Designing a minibinder against a bacterial tRNA (guanine-N(7)-)-methyltransferase

The starting design is a 73-residue helical minibinder with no reliably predicted position on its target, a bacterial tRNA (guanine-N(7)-)-methyltransferase. All structures and binding changes here come from computer prediction, not laboratory measurement.

Target sequence: MQTMNHKEFPFQFESTKKILLFPENETRFKGDVLEIGPGRGDVLFGLAKSNPTKRFVAIEIGKKRFYKLKERIPKRGLNNILLFGGNARIVLPFYFKEEGSFETIMVLFPDPWPKGRHAFRRLLSVEFITLLSFHLKKRGHLIMASDDKNYIDWVLENMTKISGFKNTMHPETFSQRIEELSESYFENKWKKLGRTNYFLKYEKI

Starting design: MDKFDFEEYIKKHPELTDFFFELSEAPDDYIDKQVDENNLDDEEMDELVKKVYENVKNMSYEELKELYKELKK

Each mutant is built on, and compared with, the best design so far, called the working design. Mutations are always in the binder, and target residues are identified as such.

Q: Tyr30 is in helix 2 and Val52 in helix 3, neither with known contacts. What does Y30F/V52E do?

A: The predicted effect is negative, and the starting design stays. Removing a hydroxyl and adding a charge leaves the binder's position unresolved, so contacts offer no explanation.

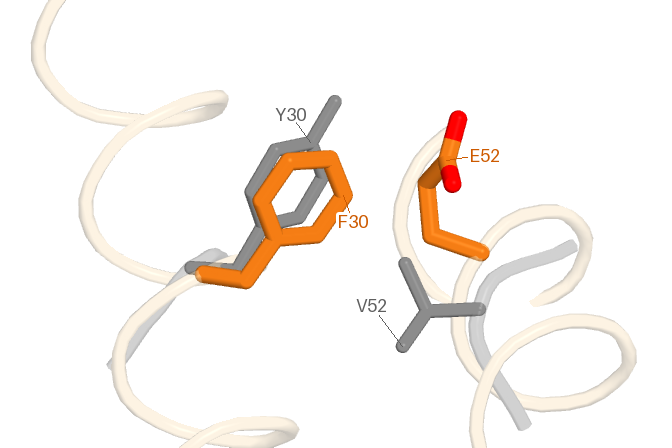
Y30F/V52E, with no target residue near enough to draw; close-ups show old side chains in gray, new ones in orange and target residues in blue. Only one of the repeated predictions is pictured each time, with dashes for its possible hydrogen bonds; only those that persist from model to model count as bonds in the text.

Q: Phe20 in helix 2 and Glu70 in helix 4 also have no established partners. How does F20I/E70R fare?

A: It is predicted to be damaging and is dropped. One mutation removes an aromatic ring and the other reverses a charge, but without a dependable pose neither can be blamed.

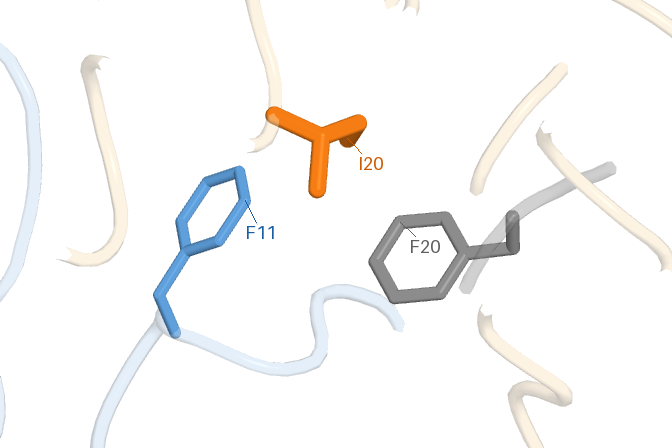
F20I and the target's Phe11, with the old binder overlaid on the new pose.

Q: What about F20L/Y30K, which replaces two helix 2 aromatics whose contacts are unknown?

A: The modelled interaction gets weaker, so the starting design remains. This mutant also finds no definite place on the target, leaving the cause open.

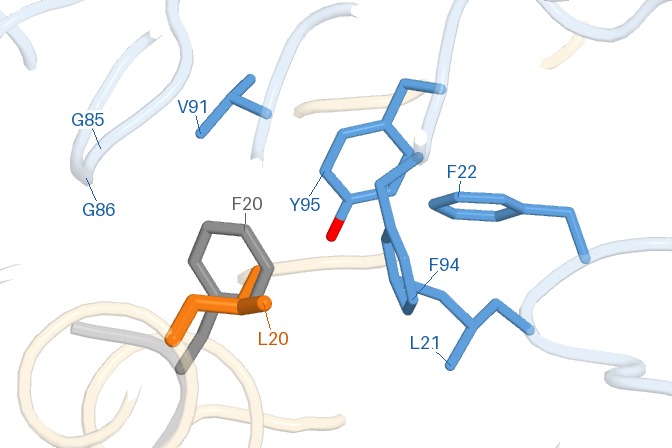
F20L with target residues including Phe22, Val91, Phe94 and Tyr95.

Q: Y53R puts a positive charge in place of a helix 3 tyrosine with no assigned contacts. What follows?

A: The predicted effect is negative, and the mutation is discarded. The pose is still too uncertain to show why.

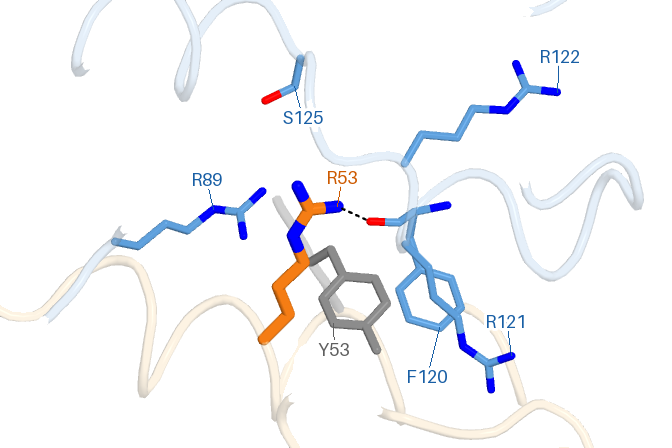
Y53R with target residues including Arg89, Phe120 and Arg121, the old binder overlaid on the new pose.

Q: Y9F/D29E removes a hydroxyl in helix 1 and lengthens an acid in helix 2, both at positions without known partners. What happens?

A: The modelled interaction gets much stronger, and this mutant becomes the working design. The binder now has a well-defined pose, with its Phe9 against the target's Phe22 and Phe29, while Glu29 only grazes the target's Arg121. A plain ring plausibly suits that aromatic patch, although the two mutations are not tested separately.

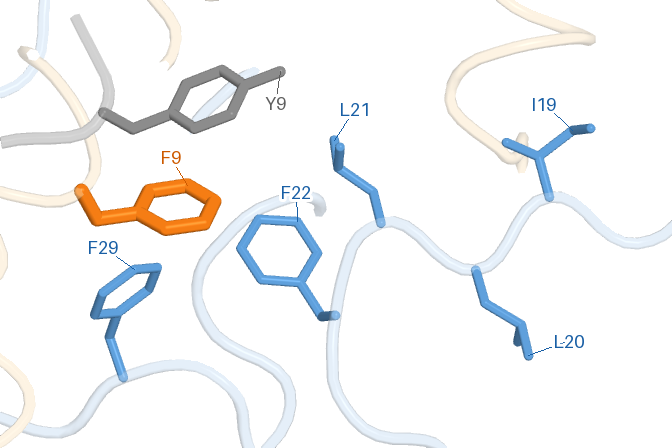
Y9F with the target's Ile19, Leu20, Leu21, Phe22 and Phe29.

Q: Glu25 in helix 2 forms a salt bridge with the target's Arg121, and Glu44 in helix 3 forms one with its Lys7. What is the effect of E25Q/E44V?

A: It is predicted to be highly damaging and is not kept. Gln25 rests on the target's Ile61, Val44 only brushes its Gln2, and the binder shifts, taking Phe6 off the target's Leu82. Losing two charge pairs at once may let the pose slip.

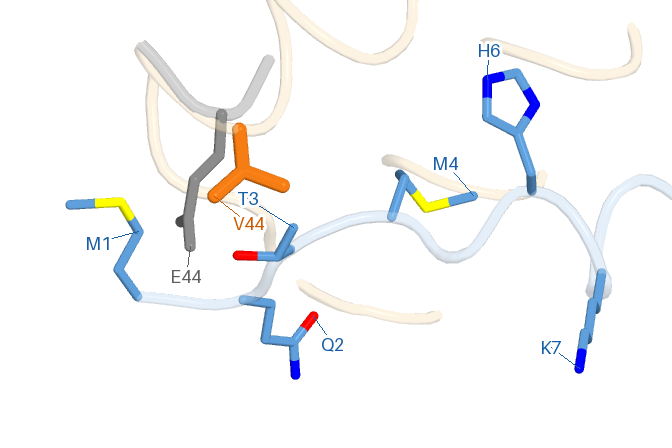
E44V with the target's N-terminal residues, including Gln2 and Lys7.

Q: In helix 4, Glu63 lies against the target's Phe13 and Glu70 against its Phe11. How does E63G/E70D compare?

A: The predicted effect is strongly negative, so the working design stands. Neither new residue keeps a lasting contact, and a new salt bridge from Asp28 to the target's Arg89 does not compensate. The glutamates probably supply the reach to cover those rings, and glycine may also loosen the helix.

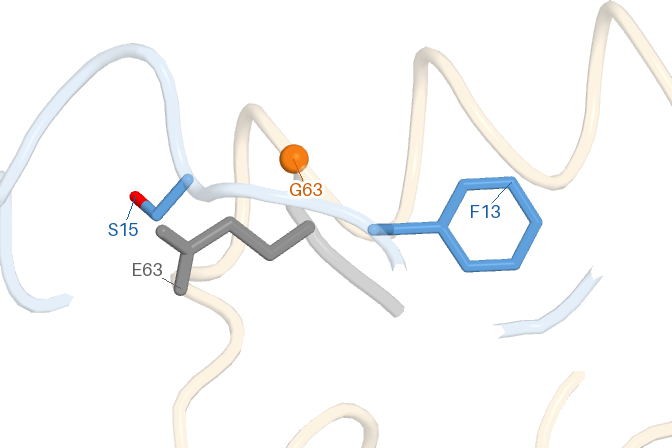
E63G with the target's Phe13 and Ser15.

Q: Ile10 in helix 1 has no persistent contact with the target. What does I10L do?

A: The modelled interaction gets far weaker, and Ile10 stays. The binder no longer has a reliable pose. Interface contacts do not explain this; isoleucine's shape may matter to the binder's own packing.

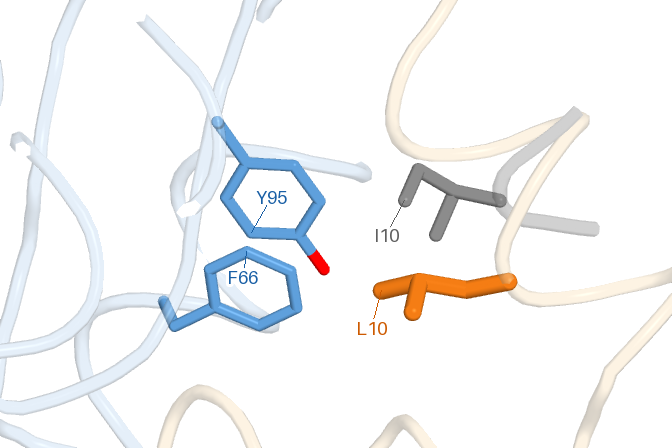
I10L with the target's Phe66 and Tyr95, the mutant overlaid on the earlier pose.

Q: Val49 in helix 3 touches the target's Phe120, and Leu67 in helix 4 touches its Phe9, Phe11 and Phe13. What comes of V49Y/L67F?

A: The pair is predicted to be very damaging and is set aside. Tyr49 hydrogen-bonds to the target's Arg89 and packs against that residue, Phe120 and Glu127, while Phe67 loses the target's Phe13. The binder moves, breaking the hydrogen bond from Tyr53 to the target's Asn87. The added bulk seems to win local contacts at the expense of the overall fit.

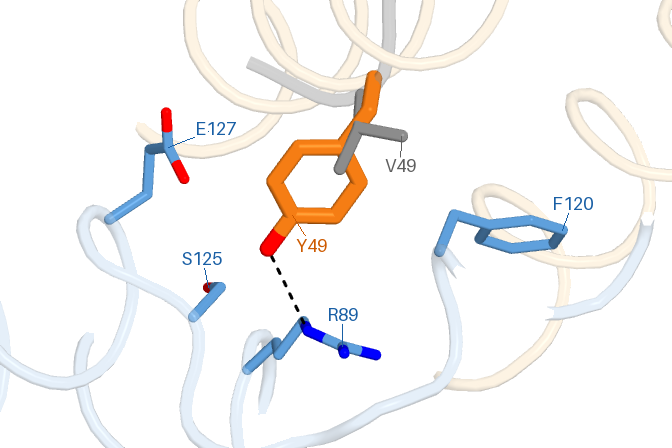
V49Y with the target's Arg89, Phe120, Ser125 and Glu127.

Q: Phe20 in helix 2 now nestles among the target's Ile90, Val91, Phe94 and Tyr95. How does F20Y fare?

A: The predicted effect is large and negative, so Phe20 is retained. One added hydroxyl is enough to leave the pose uncertain. This largely hydrophobic pocket probably lacks either room or a hydrogen-bonding partner for it.

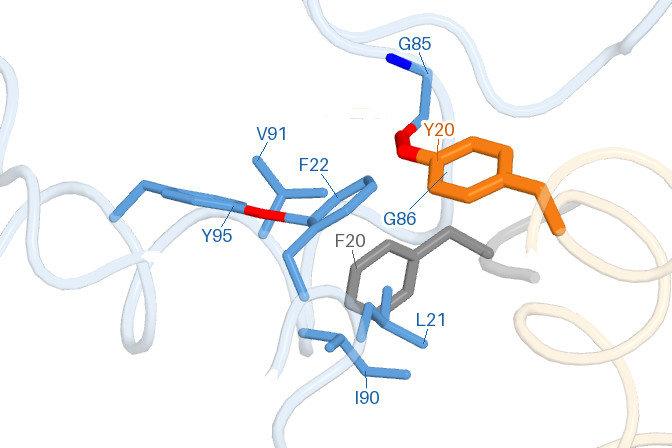
F20Y with target residues including Ile90, Val91 and Tyr95.

Q: Phe6 in helix 1 sits on the target's Phe29, Leu82 and Phe84, and Lys51 in helix 3 hydrogen-bonds to the backbone of its Lys7. What does F6Y/K51E bring?

A: It is predicted to be advantageous and becomes the working design. Tyr6 keeps the old packing, adds the target's Leu83 and hydrogen-bonds to that residue's backbone. Glu51 gives up lysine's hydrogen bond and leans on the target's Phe9. A hydroxyl could suit this strand's available backbone, but this mutant alone cannot divide the credit.

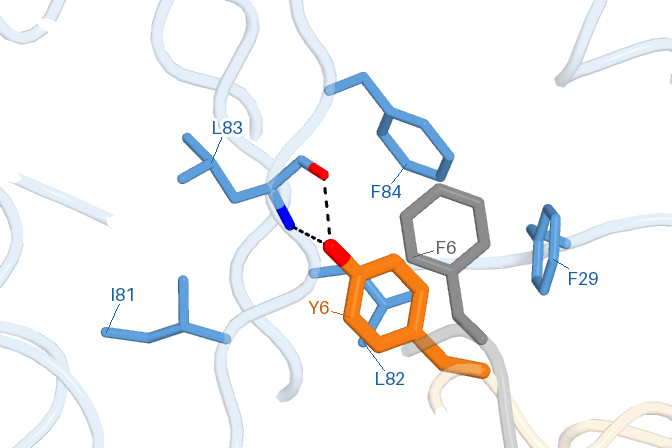
F6Y with the target's Phe29 and Ile81 through Phe84.

Q: Two loop residues are next: Phe4 has no regular target contact, and Ser60 just reaches the target's Lys18. What happens with F4M/S60L?

A: The modelled interaction weakens sharply, and both mutations are dropped. Met4 finds no steady partner, and Leu60 only skims the target's Leu21. The pose shifts, with Leu64 leaving the target's Ile90 and Phe94 and Leu67 leaving its Phe9. The loops may help position the helices, though the local contacts reveal little.

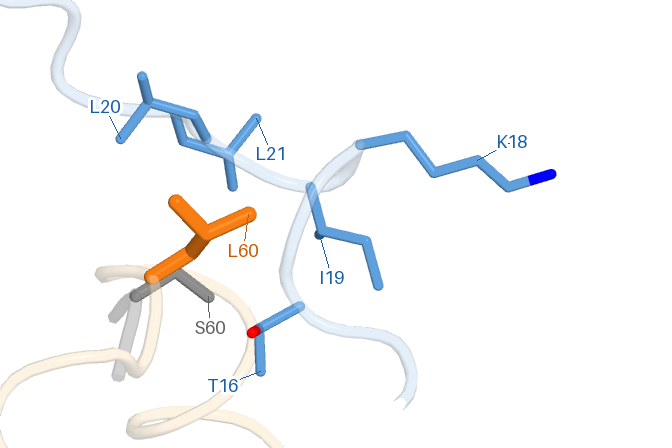
S60L with the target's Thr16 and Lys18 through Leu21.

Q: In helix 3, Glu44 now lightly touches the target's Gln2 through Asn5, and Asn58 has no stable contact. What is the result of E44D/N58D?

A: The mutant is predicted to be severely damaging and is not adopted. Its position on the target becomes uncertain, which such sparse contacts do not explain. Aspartate is a poor helix former, so two of them might unsettle helix 3.

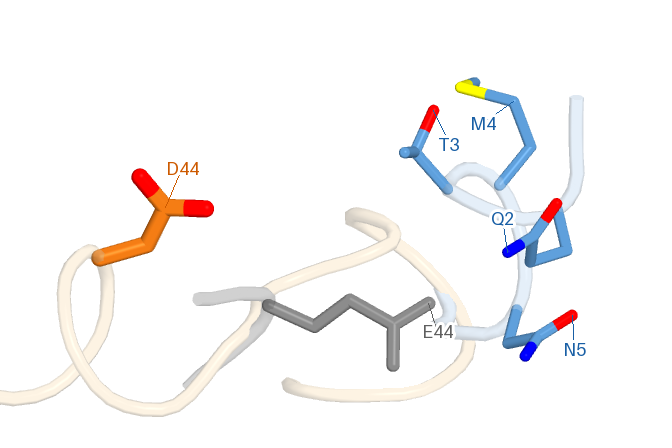
E44D with the target's Gln2 through Asn5, the mutant overlaid on the earlier pose.

Q: Tyr6 packs on the target's Phe29, Leu82, Leu83 and Phe84 and hydrogen-bonds to the Leu83 backbone. What does Y6F do with Glu51 left in place?

A: The predicted effect is strongly negative, and Tyr6 stays. Phe6 keeps the other three partners but loses both the packing and the hydrogen bond with the target's Leu83, and Glu70 comes off the target's Pro10. Only the hydroxyl differs, which suggests that its backbone hydrogen bond drives the earlier gain.

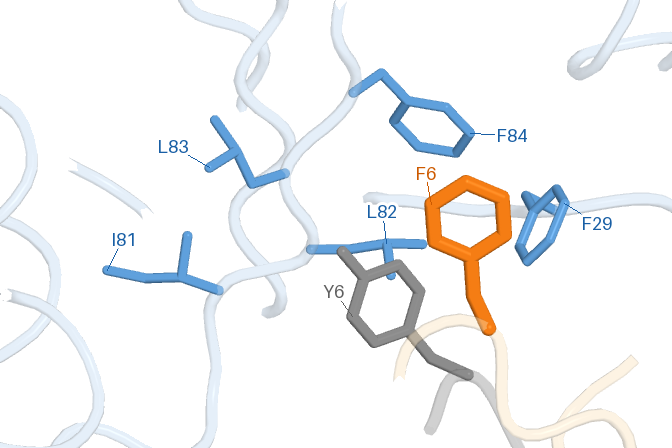
Y6F with the target's Phe29 and Ile81 through Phe84.

Q: Pro27 in helix 2 makes only glancing contact with the target's Ile90. How does P27V fare?

A: The modelled interaction gets stronger, giving a new working design. Val27 packs against the target's Ile90, the binder's Phe9 gains the target's Glu26 and Thr27, and Lys12 also meets that Glu26. Better hydrophobic contact, and perhaps a more regular helix without proline, appear to outweigh the losses. These include Ser24's contact with the target's Ile61 and Glu25's salt bridge to its Arg121.

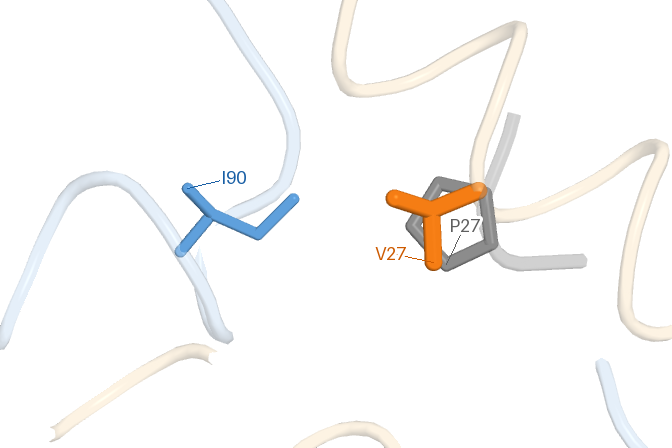
P27V with the target's Ile90.

Q: His13, in a loop, rests on the target's Phe22 and hydrogen-bonds to its Glu26. What does H13R change?

A: It is predicted to be tolerated, with about the same result, so the working design is unchanged. Arg13 holds no lasting contact, Lys12 loses its salt bridge to the target's Glu26, and Tyr61 loses a backbone hydrogen bond to its Glu24. These contacts may contribute little.

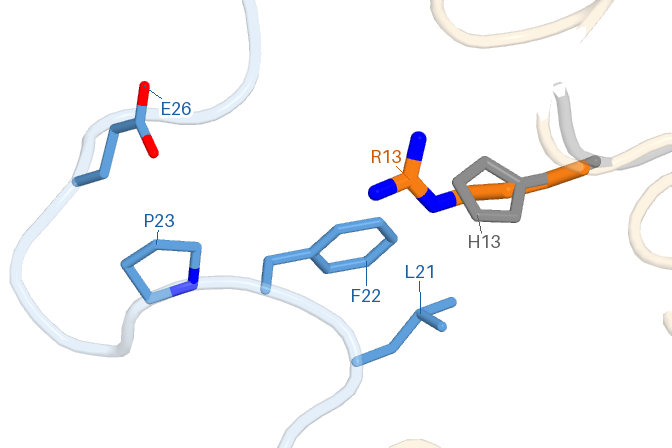
H13R with the target's Leu21, Phe22, Pro23 and Glu26.

The best design overall carries F6Y/Y9F/P27V/D29E/K51E. It has a well-defined modelled interface and a far stronger predicted interaction than the starting design.

Final design: MDKFDYEEFIKKHPELTDFFFELSEAVDEYIDKQVDENNLDDEEMDELVKEVYENVKNMSYEELKELYKELKK

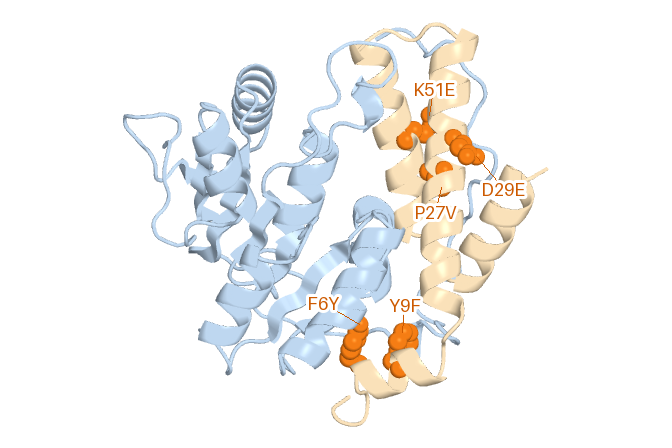
The final complex, with the target in pale blue, the binder in pale orange and side chains that differ from the start as orange spheres.

For this target, the predictions favor a broad hydrophobic interface with well-placed polar groups. The clearest preferences are phenylalanine at binder position 20, against the target's Ile90, Val91, Phe94 and Tyr95; tyrosine at 6, bonding to the target's Leu83 backbone; and valine over proline at 27, against the target's Ile90. The binder's Phe9, beside the target's Phe29 and Tyr95, also looks valuable, although it arrives together with Glu29.

Other contacts in the final model are less directly tested. The binder's Phe21 covers the target's Ile61 and Phe66, while Ile31, Val35, Met45 and Val49 gather around the target's Phe120. Glu63, Leu67 and Glu70 lie along the target's Phe9, Phe11 and Phe13. The binder's Asp28, Asp32 and Asp36 pair with the target's Arg117 and Arg121, and Asp18 with its Lys63.

The predictions argue against adding a hydroxyl at binder position 20, removing the one at 6, or putting leucine at 10. They also disfavor, as pairs, neutralizing 25 and 44, shortening 63 and 70, enlarging 49 and 67, placing aspartates at 44 and 58, and the loop mutations F4M/S60L. They favor preserving the whole pose over collecting extra contacts at any one position.